# Nanobody substitutions against a CPCC family cysteine-rich protein

The target is a CPCC family cysteine-rich protein from Micromonospora taraxaci.

Target sequence: MAEAGSGTYACPCCRHPTLEGRGHFQICFACGWEDDGQDDEDADTVWGGPNGSLSLTEARRAYAERPVSLADARRAFAERQARWERRRRRPAPETG

Starting nanobody binder, numbered sequentially: EVQLVESGGGLVQPGGSLRLSCVGSGRIDLIIAMGWYRQAPGQEPEFLARILFFGFINYADSVKGRFTISRDLAKSTVYLQMDYLKPEDTAVYYCNAGLLSRNSHAWGQGTQVTVSS

All structures and binding effects described here are computed, and none is measured.

## CDR1 and CDR2

Is the Ile28Thr variant a stronger binder?

Prediction: No, it binds about as well. In CDR1, Ile28 rests against the target's Trp84. Threonine gives up that contact and makes a backbone hydrogen bond to target Arg80, while the binder's Asp29 loses its own. The exchange appears to even out, and the starting sequence remains the template, the best design so far.

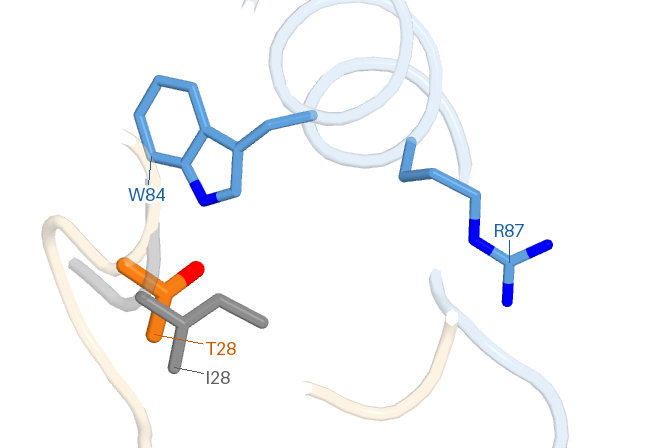
Ile28Thr near target Trp84 and Arg87, with the old side chain gray, the new one orange and target residues blue. In every panel, a dashed line is a polar contact in that particular model; the text goes by what most predictions agree on, which may be fewer bonds.

Does Leu52Gly hurt binding to the target?

Prediction: No, it actually helps. Leu52 in CDR2 touches target Cys31 and Gly32, whereas glycine makes no lasting contact. Some contacts elsewhere disappear, but the binder's Phe53 gains target Arg80, Phe54 gains target Ala76, and Tyr59 forms a backbone hydrogen bond with target Ser53. Removing the side chain may let the loop settle more closely. This variant becomes the template.

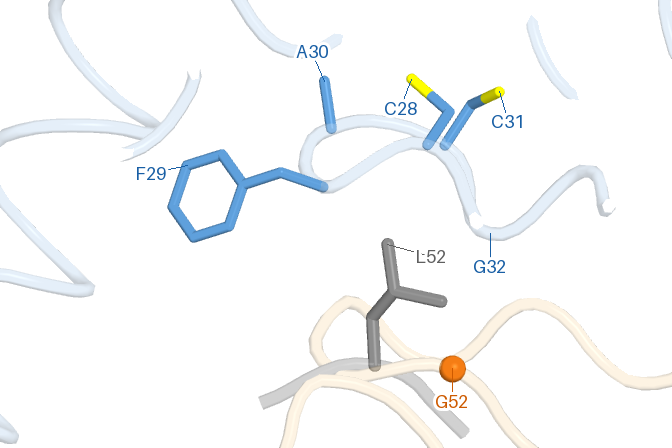
Leu52Gly beside the target stretch from Cys28 to Gly32.

Does the Phe53Val variant hold on to the target more tightly?

Prediction: Seemingly not; its grip loosens. The CDR2 ring lies against Ala76 and Arg80 on a target helix. Valine has no steady contact, probably because it is too short to reach that surface. Phe53 stays.

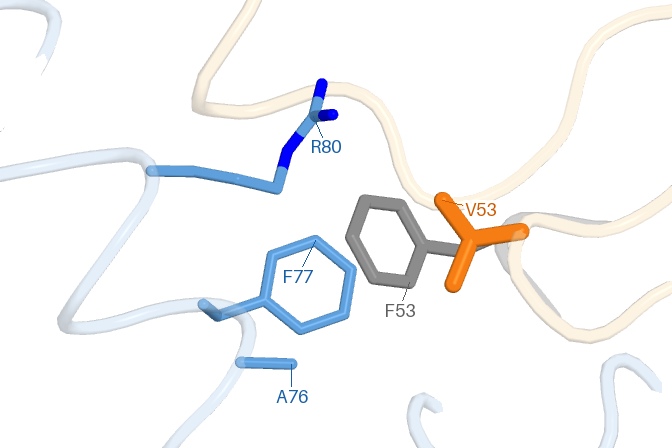
Phe53Val with target Ala76, Phe77 and Arg80.

Does Arg27Leu make the binder–target association less stable?

Prediction: Yes, much less stable. Arg27 in CDR1 leans on target Trp84, and arginine's long chain and flat, charged tip generally suit an aromatic ring. The leucine variant cannot be placed reliably on the target, so contacts cannot explain the loss. Arg27 stays.

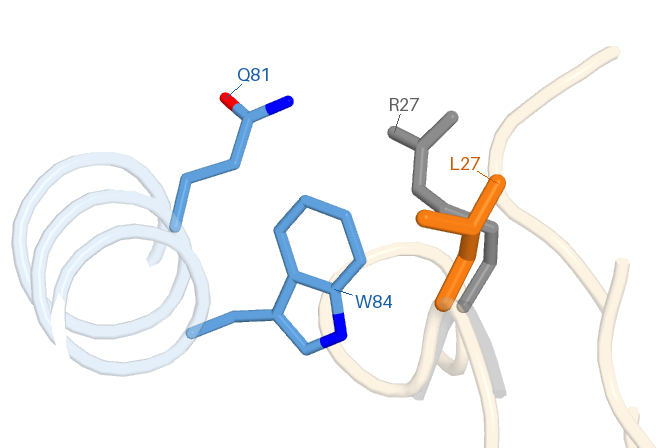
Arg27Leu near target Gln81 and Trp84, with the variant superimposed on the earlier design's pose.

## Around the target's Phe77 and Gly32

If Leu100Met went into the binder, would the complex be more or less stable?

Prediction: More stable. Leu100 in CDR3 meets target Ala4 and Phe77. Methionine keeps both and adds target Gly5 and Phe29, while the binder's Phe54 also reaches Phe77. A longer, flexible side chain plausibly fits this hydrophobic patch better. Met100 joins Gly52 in the template.

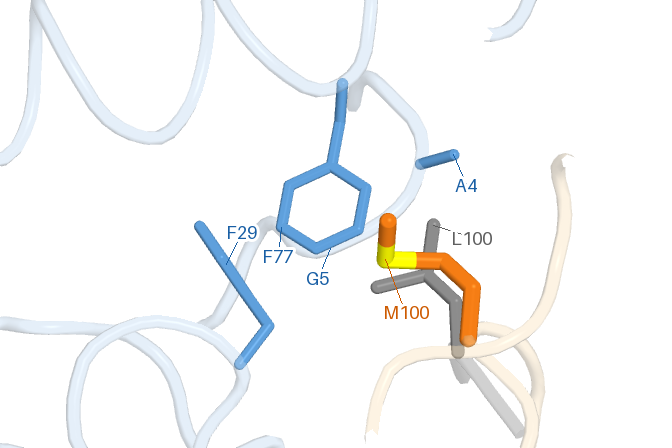
Leu100Met with target Ala4, Gly5, Phe29 and Phe77.

What would you expect from Phe53Val now that the template carries Met100?

Prediction: Expect much weaker binding. Here the binder's Phe53 spans target Phe77 and Arg80, and valine retains only Phe77. In both backgrounds the smaller residue loses Arg80, which suggests that the ring's reach matters. The template keeps Phe53.

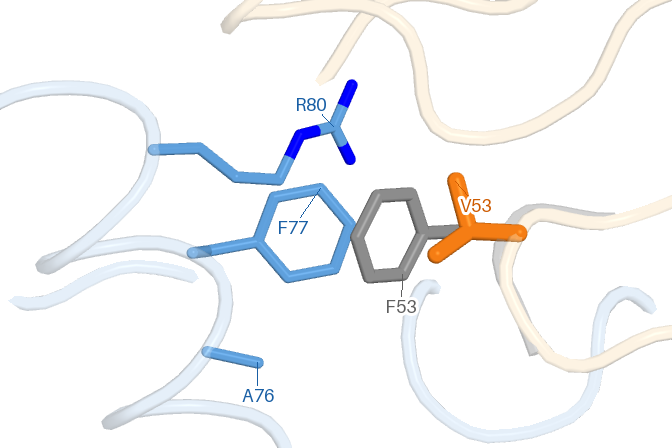
Phe53Val in the Met100 background, with target Ala76, Phe77 and Arg80.

Is the Ile32Leu variant a stronger binder?

Prediction: No, it is a far weaker one. Both side chains at this CDR1 position touch target Ile27, Phe29 and Phe77, so their own contacts do not explain the drop. The binder's Ala33 and Arg50 lose target Ile27, hinting that the shifted branch point disturbs the surrounding fit. Ile32 stays.

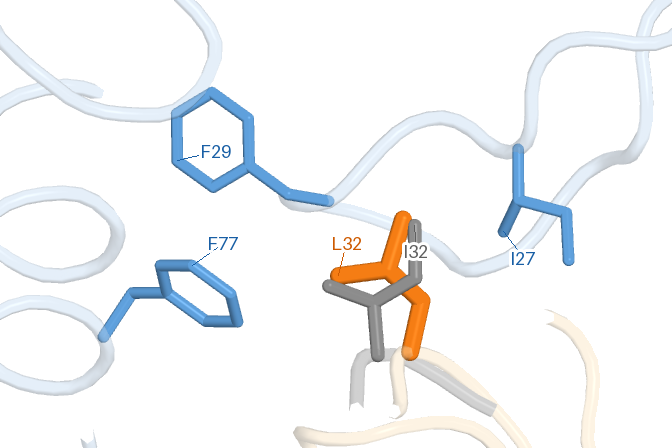
Ile32Leu with target Ile27, Phe29 and Phe77.

Does restoring leucine with Gly52Leu hurt binding?

Prediction: Yes, binding suffers badly. Unlike glycine, leucine touches target Gly32, but the binder's Phe54 loses target Ala76 and Phe77. Together with Leu52Gly, this suggests that bulk here keeps a more valuable neighbor from seating. Gly52 stays.

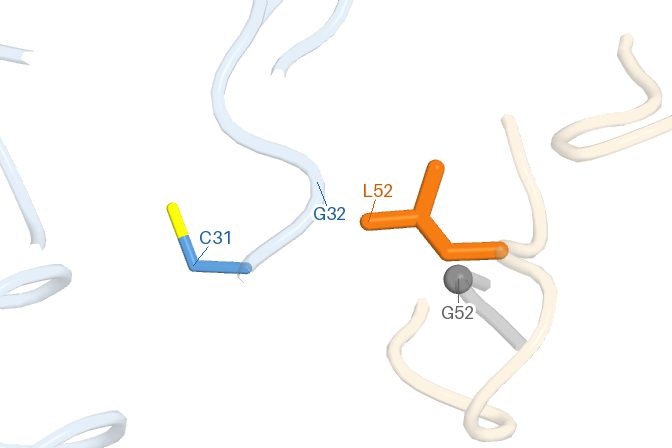
Gly52Leu beside target Cys31 and Gly32.

## The CDR2 tip and CDR3

Does the Phe54Thr variant hold on to the target more tightly?

Prediction: Seemingly not; its grip loosens sharply. The binder's Phe54 sits among target Ala30, Val68, Ala73, Ala76 and Phe77, and its backbone hydrogen-bonds to target Arg66. Threonine only touches Ala73 and bonds to the Ala30 backbone. A small polar residue probably leaves this hydrophobic pocket underfilled, and Phe54 is retained.

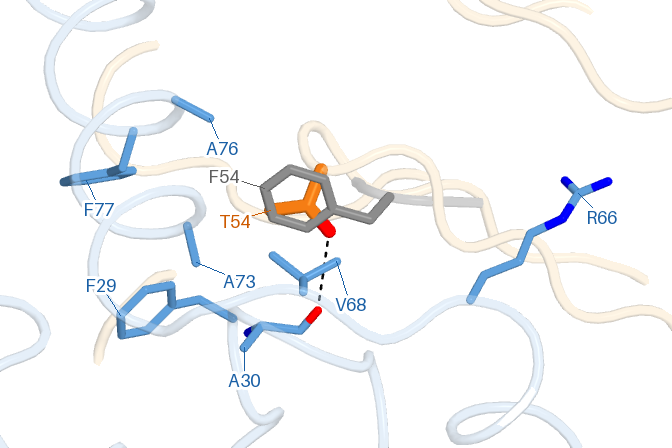
Phe54Thr among target residues including Ala30, Arg66, Val68, Ala73, Ala76 and Phe77.

Does Phe54Met make the association less stable?

Prediction: Yes, it becomes less stable, though the drop is smaller than with threonine. Methionine preserves contact with target Val68, Ala73 and Ala76 but misses Ala30, Phe77 and the bond to Arg66. It seems to supply the hydrophobicity without the ring's shape. The template is unchanged.

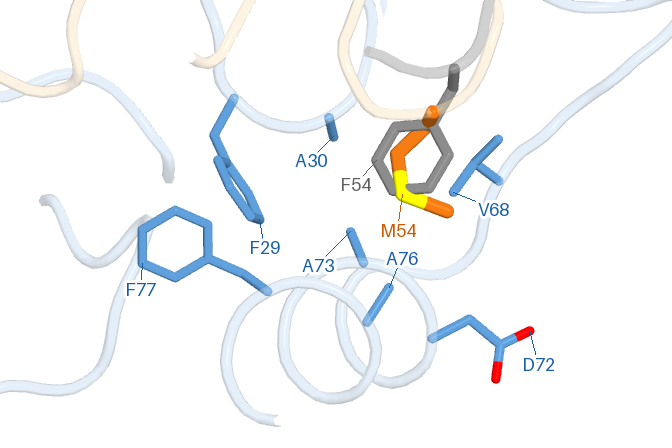
Phe54Met among target residues including Ala30, Val68, Ala73, Ala76 and Phe77.

If Asn103Ile went into the binder, would the complex be more or less stable?

Prediction: About equally stable. Asn103 in CDR3 hydrogen-bonds to the backbone of target His24. Isoleucine makes no persistent contact, while the binder's His105 picks up target Ile27. The lost bond may be worth little, or the new contact may offset it. The template keeps asparagine.

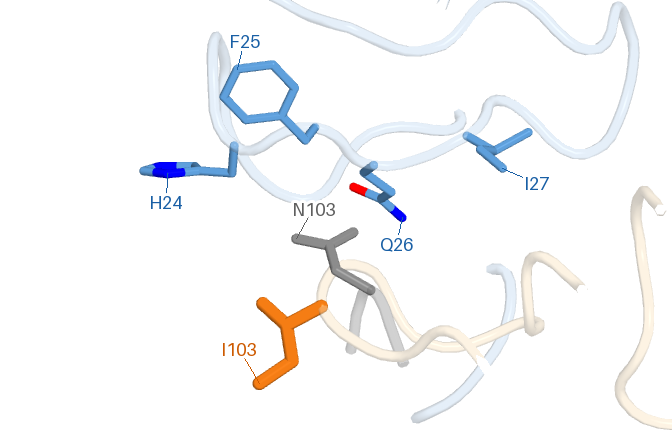
Asn103Ile beside target His24, Phe25, Gln26 and Ile27.

## CDR2 beside the target's Cys31

What would you expect if Phe56Ser were tested against the target?

Prediction: Expect weaker binding, most likely. The binder's Phe56 nestles against target Cys31, Tyr63 and Arg66. Serine only grazes target Cys31 and Gly32, and the binder's Phe54 loses target Phe77. New hydrogen bonds elsewhere apparently cannot replace the ring's broad surface, so Phe56 stays.

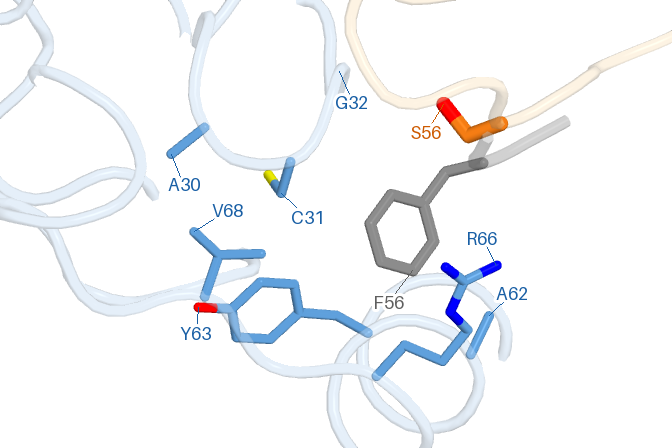
Phe56Ser among target residues including Cys31, Gly32, Tyr63 and Arg66.

Is the Asn58Tyr variant a stronger binder?

Prediction: Yes, much stronger. Asn58 in CDR2 touches target Asn51 and Leu54. Tyrosine keeps these, extends over target Gly32 and Trp33, and hydrogen-bonds to the backbone of target Cys31 and Trp33. The binder's Arg50 also gains bonds to target Gly32 and Asn51. A ring tipped with a hydroxyl seems well suited to a site mixing hydrophobic surface with available backbone groups. Tyr58 enters the template.

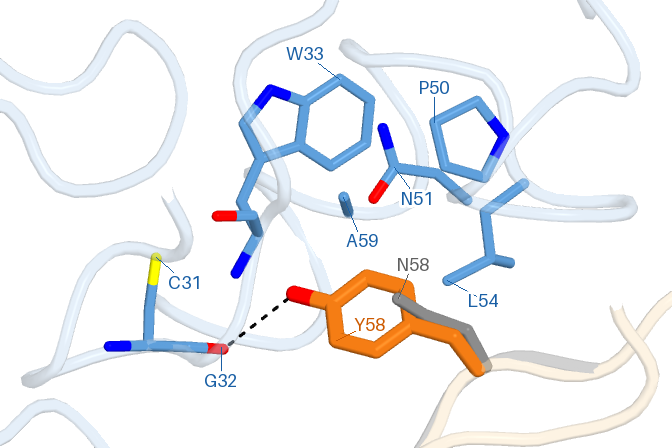
Asn58Tyr among target residues including Cys31, Gly32, Trp33, Asn51 and Leu54.

Does Phe56Trp hurt binding to the target?

Prediction: Yes, binding suffers greatly. In this template, Phe56 contacts target Cys31, Tyr63, Arg66 and Val68. Tryptophan keeps only Cys31 and adds target Ala30. The larger ring probably cannot occupy the same niche, and the substitution is dropped.

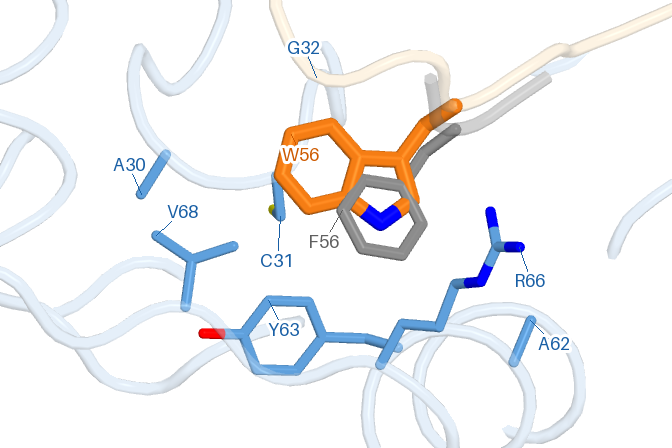
Phe56Trp among target residues including Ala30, Cys31, Tyr63, Arg66 and Val68.

Does the Tyr58Leu variant hold on to the target more tightly?

Prediction: Seemingly not; its grip is far looser. Leucine touches target Gly32, Leu54 and Ala59, but its side chain cannot make tyrosine's hydrogen bonds to target Cys31 and Trp33. The binder's Tyr59 also loses its backbone pairing with target Ser53. Hydrophobicity alone appears insufficient, and Tyr58 stays.

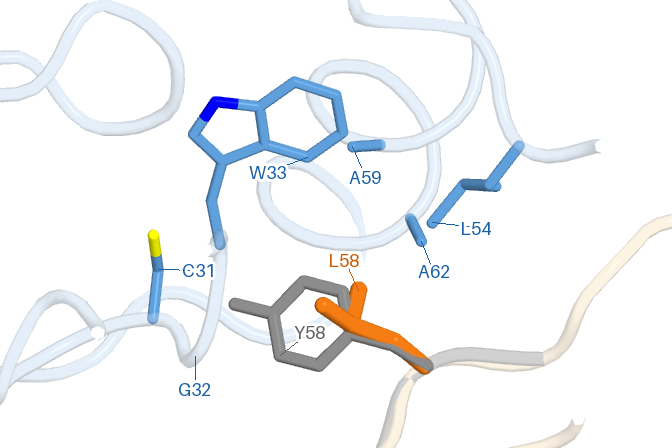
Tyr58Leu near target Cys31, Gly32, Trp33, Leu54 and Ala59, with the earlier binder superimposed on the new pose.

Does Tyr58Ile make the association less stable?

Prediction: Yes, markedly so. Isoleucine reaches only target Asn51 and Leu54, as asparagine did, and tyrosine's hydrogen bonds are gone. Extra contacts from the binder's Phe56 do not compensate. Tyrosine's length and hydroxyl may both matter, though these variants cannot separate them. The template is unchanged.

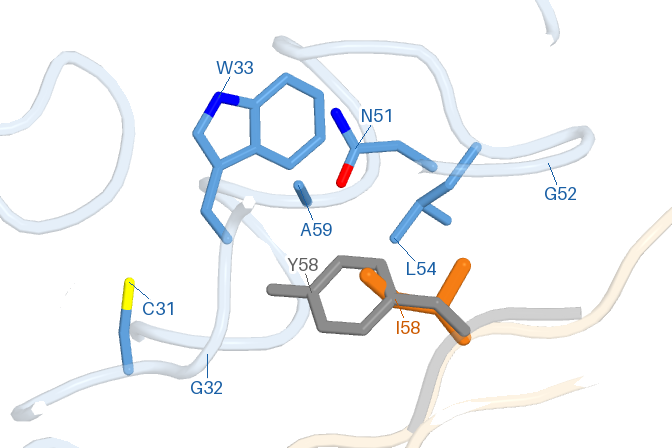
Tyr58Ile among target residues including Cys31, Gly32, Trp33, Asn51 and Leu54.

If Phe54Tyr went into the binder, would the complex be more or less stable?

Prediction: Much less stable. Tyrosine retains target Ala73 and Ala76 but loses Ala30, Val68, Phe77 and the bond to Arg66. The binder's Phe53 also leaves Phe77. The pocket likely has neither room nor a partner for the added hydroxyl. Phe54 stays.

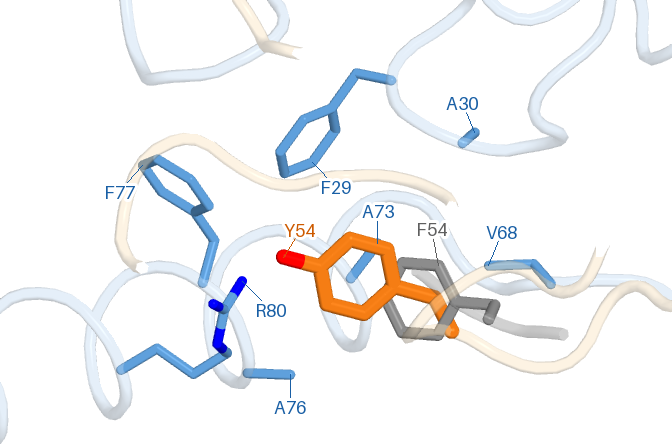
Phe54Tyr among target residues including Ala30, Val68, Ala73, Ala76 and Phe77.

What would you expect if Phe56Ile were tested against the target?

Prediction: Expect far weaker binding. Isoleucine keeps target Cys31 and Tyr63 and adds Ala62, but loses Arg66 and Val68. Serine and tryptophan also miss Tyr63 or Arg66, so this site seems to select for phenylalanine's particular size and flat shape. Phe56 stays.

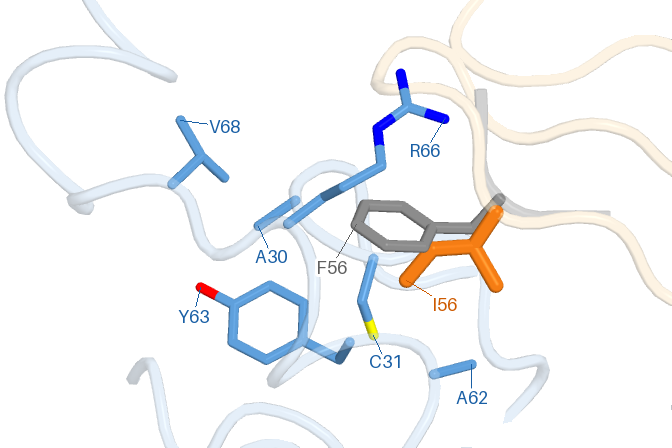
Phe56Ile with target Ala30, Cys31, Ala62, Tyr63, Arg66 and Val68.

## The whole interface

The best design overall is Leu52Gly/Asn58Tyr/Leu100Met. It is predicted to bind far better than the starting nanobody, and its interface is modelled with confidence.

Final sequence: EVQLVESGGGLVQPGGSLRLSCVGSGRIDLIIAMGWYRQAPGQEPEFLARIGFFGFIYYADSVKGRFTISRDLAKSTVYLQMDYLKPEDTAVYYCNAGLMSRNSHAWGQGTQVTVSS

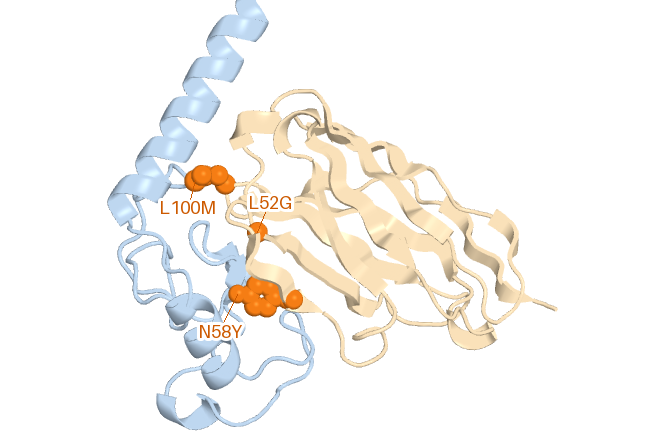
The final complex, with the target pale blue, the binder pale orange and side chains that differ from the start as orange spheres.

The predictions favor a closely fitted aromatic CDR2. Binder Phe53 covers target Phe77 and Arg80, Phe54 fills the pocket between target Ala30 and Phe77, and Phe56 lies against target Tyr63 and Arg66. Binder position 58 favors tyrosine, which both covers hydrophobic surface and bonds to the target backbone. Glycine at binder position 52 appears to give the loop room.

Around target Phe29 and Phe77, the predictions favor isoleucine at binder position 32 and methionine at 100. They also favor keeping binder Arg27 beside target Trp84, although the reason is uncertain. Binder Arg50 forms a modelled salt bridge with target Glu34 but is never varied. Binder positions 28 and 103 each tolerate the one substitution tried.

The predictions argue against leucine at binder positions 27, 32 and 52, against trading these CDR2 rings for small or aliphatic side chains, and against enlarging Phe54 or Phe56. On this target, even a chemically similar residue can be predicted to bind far more weakly.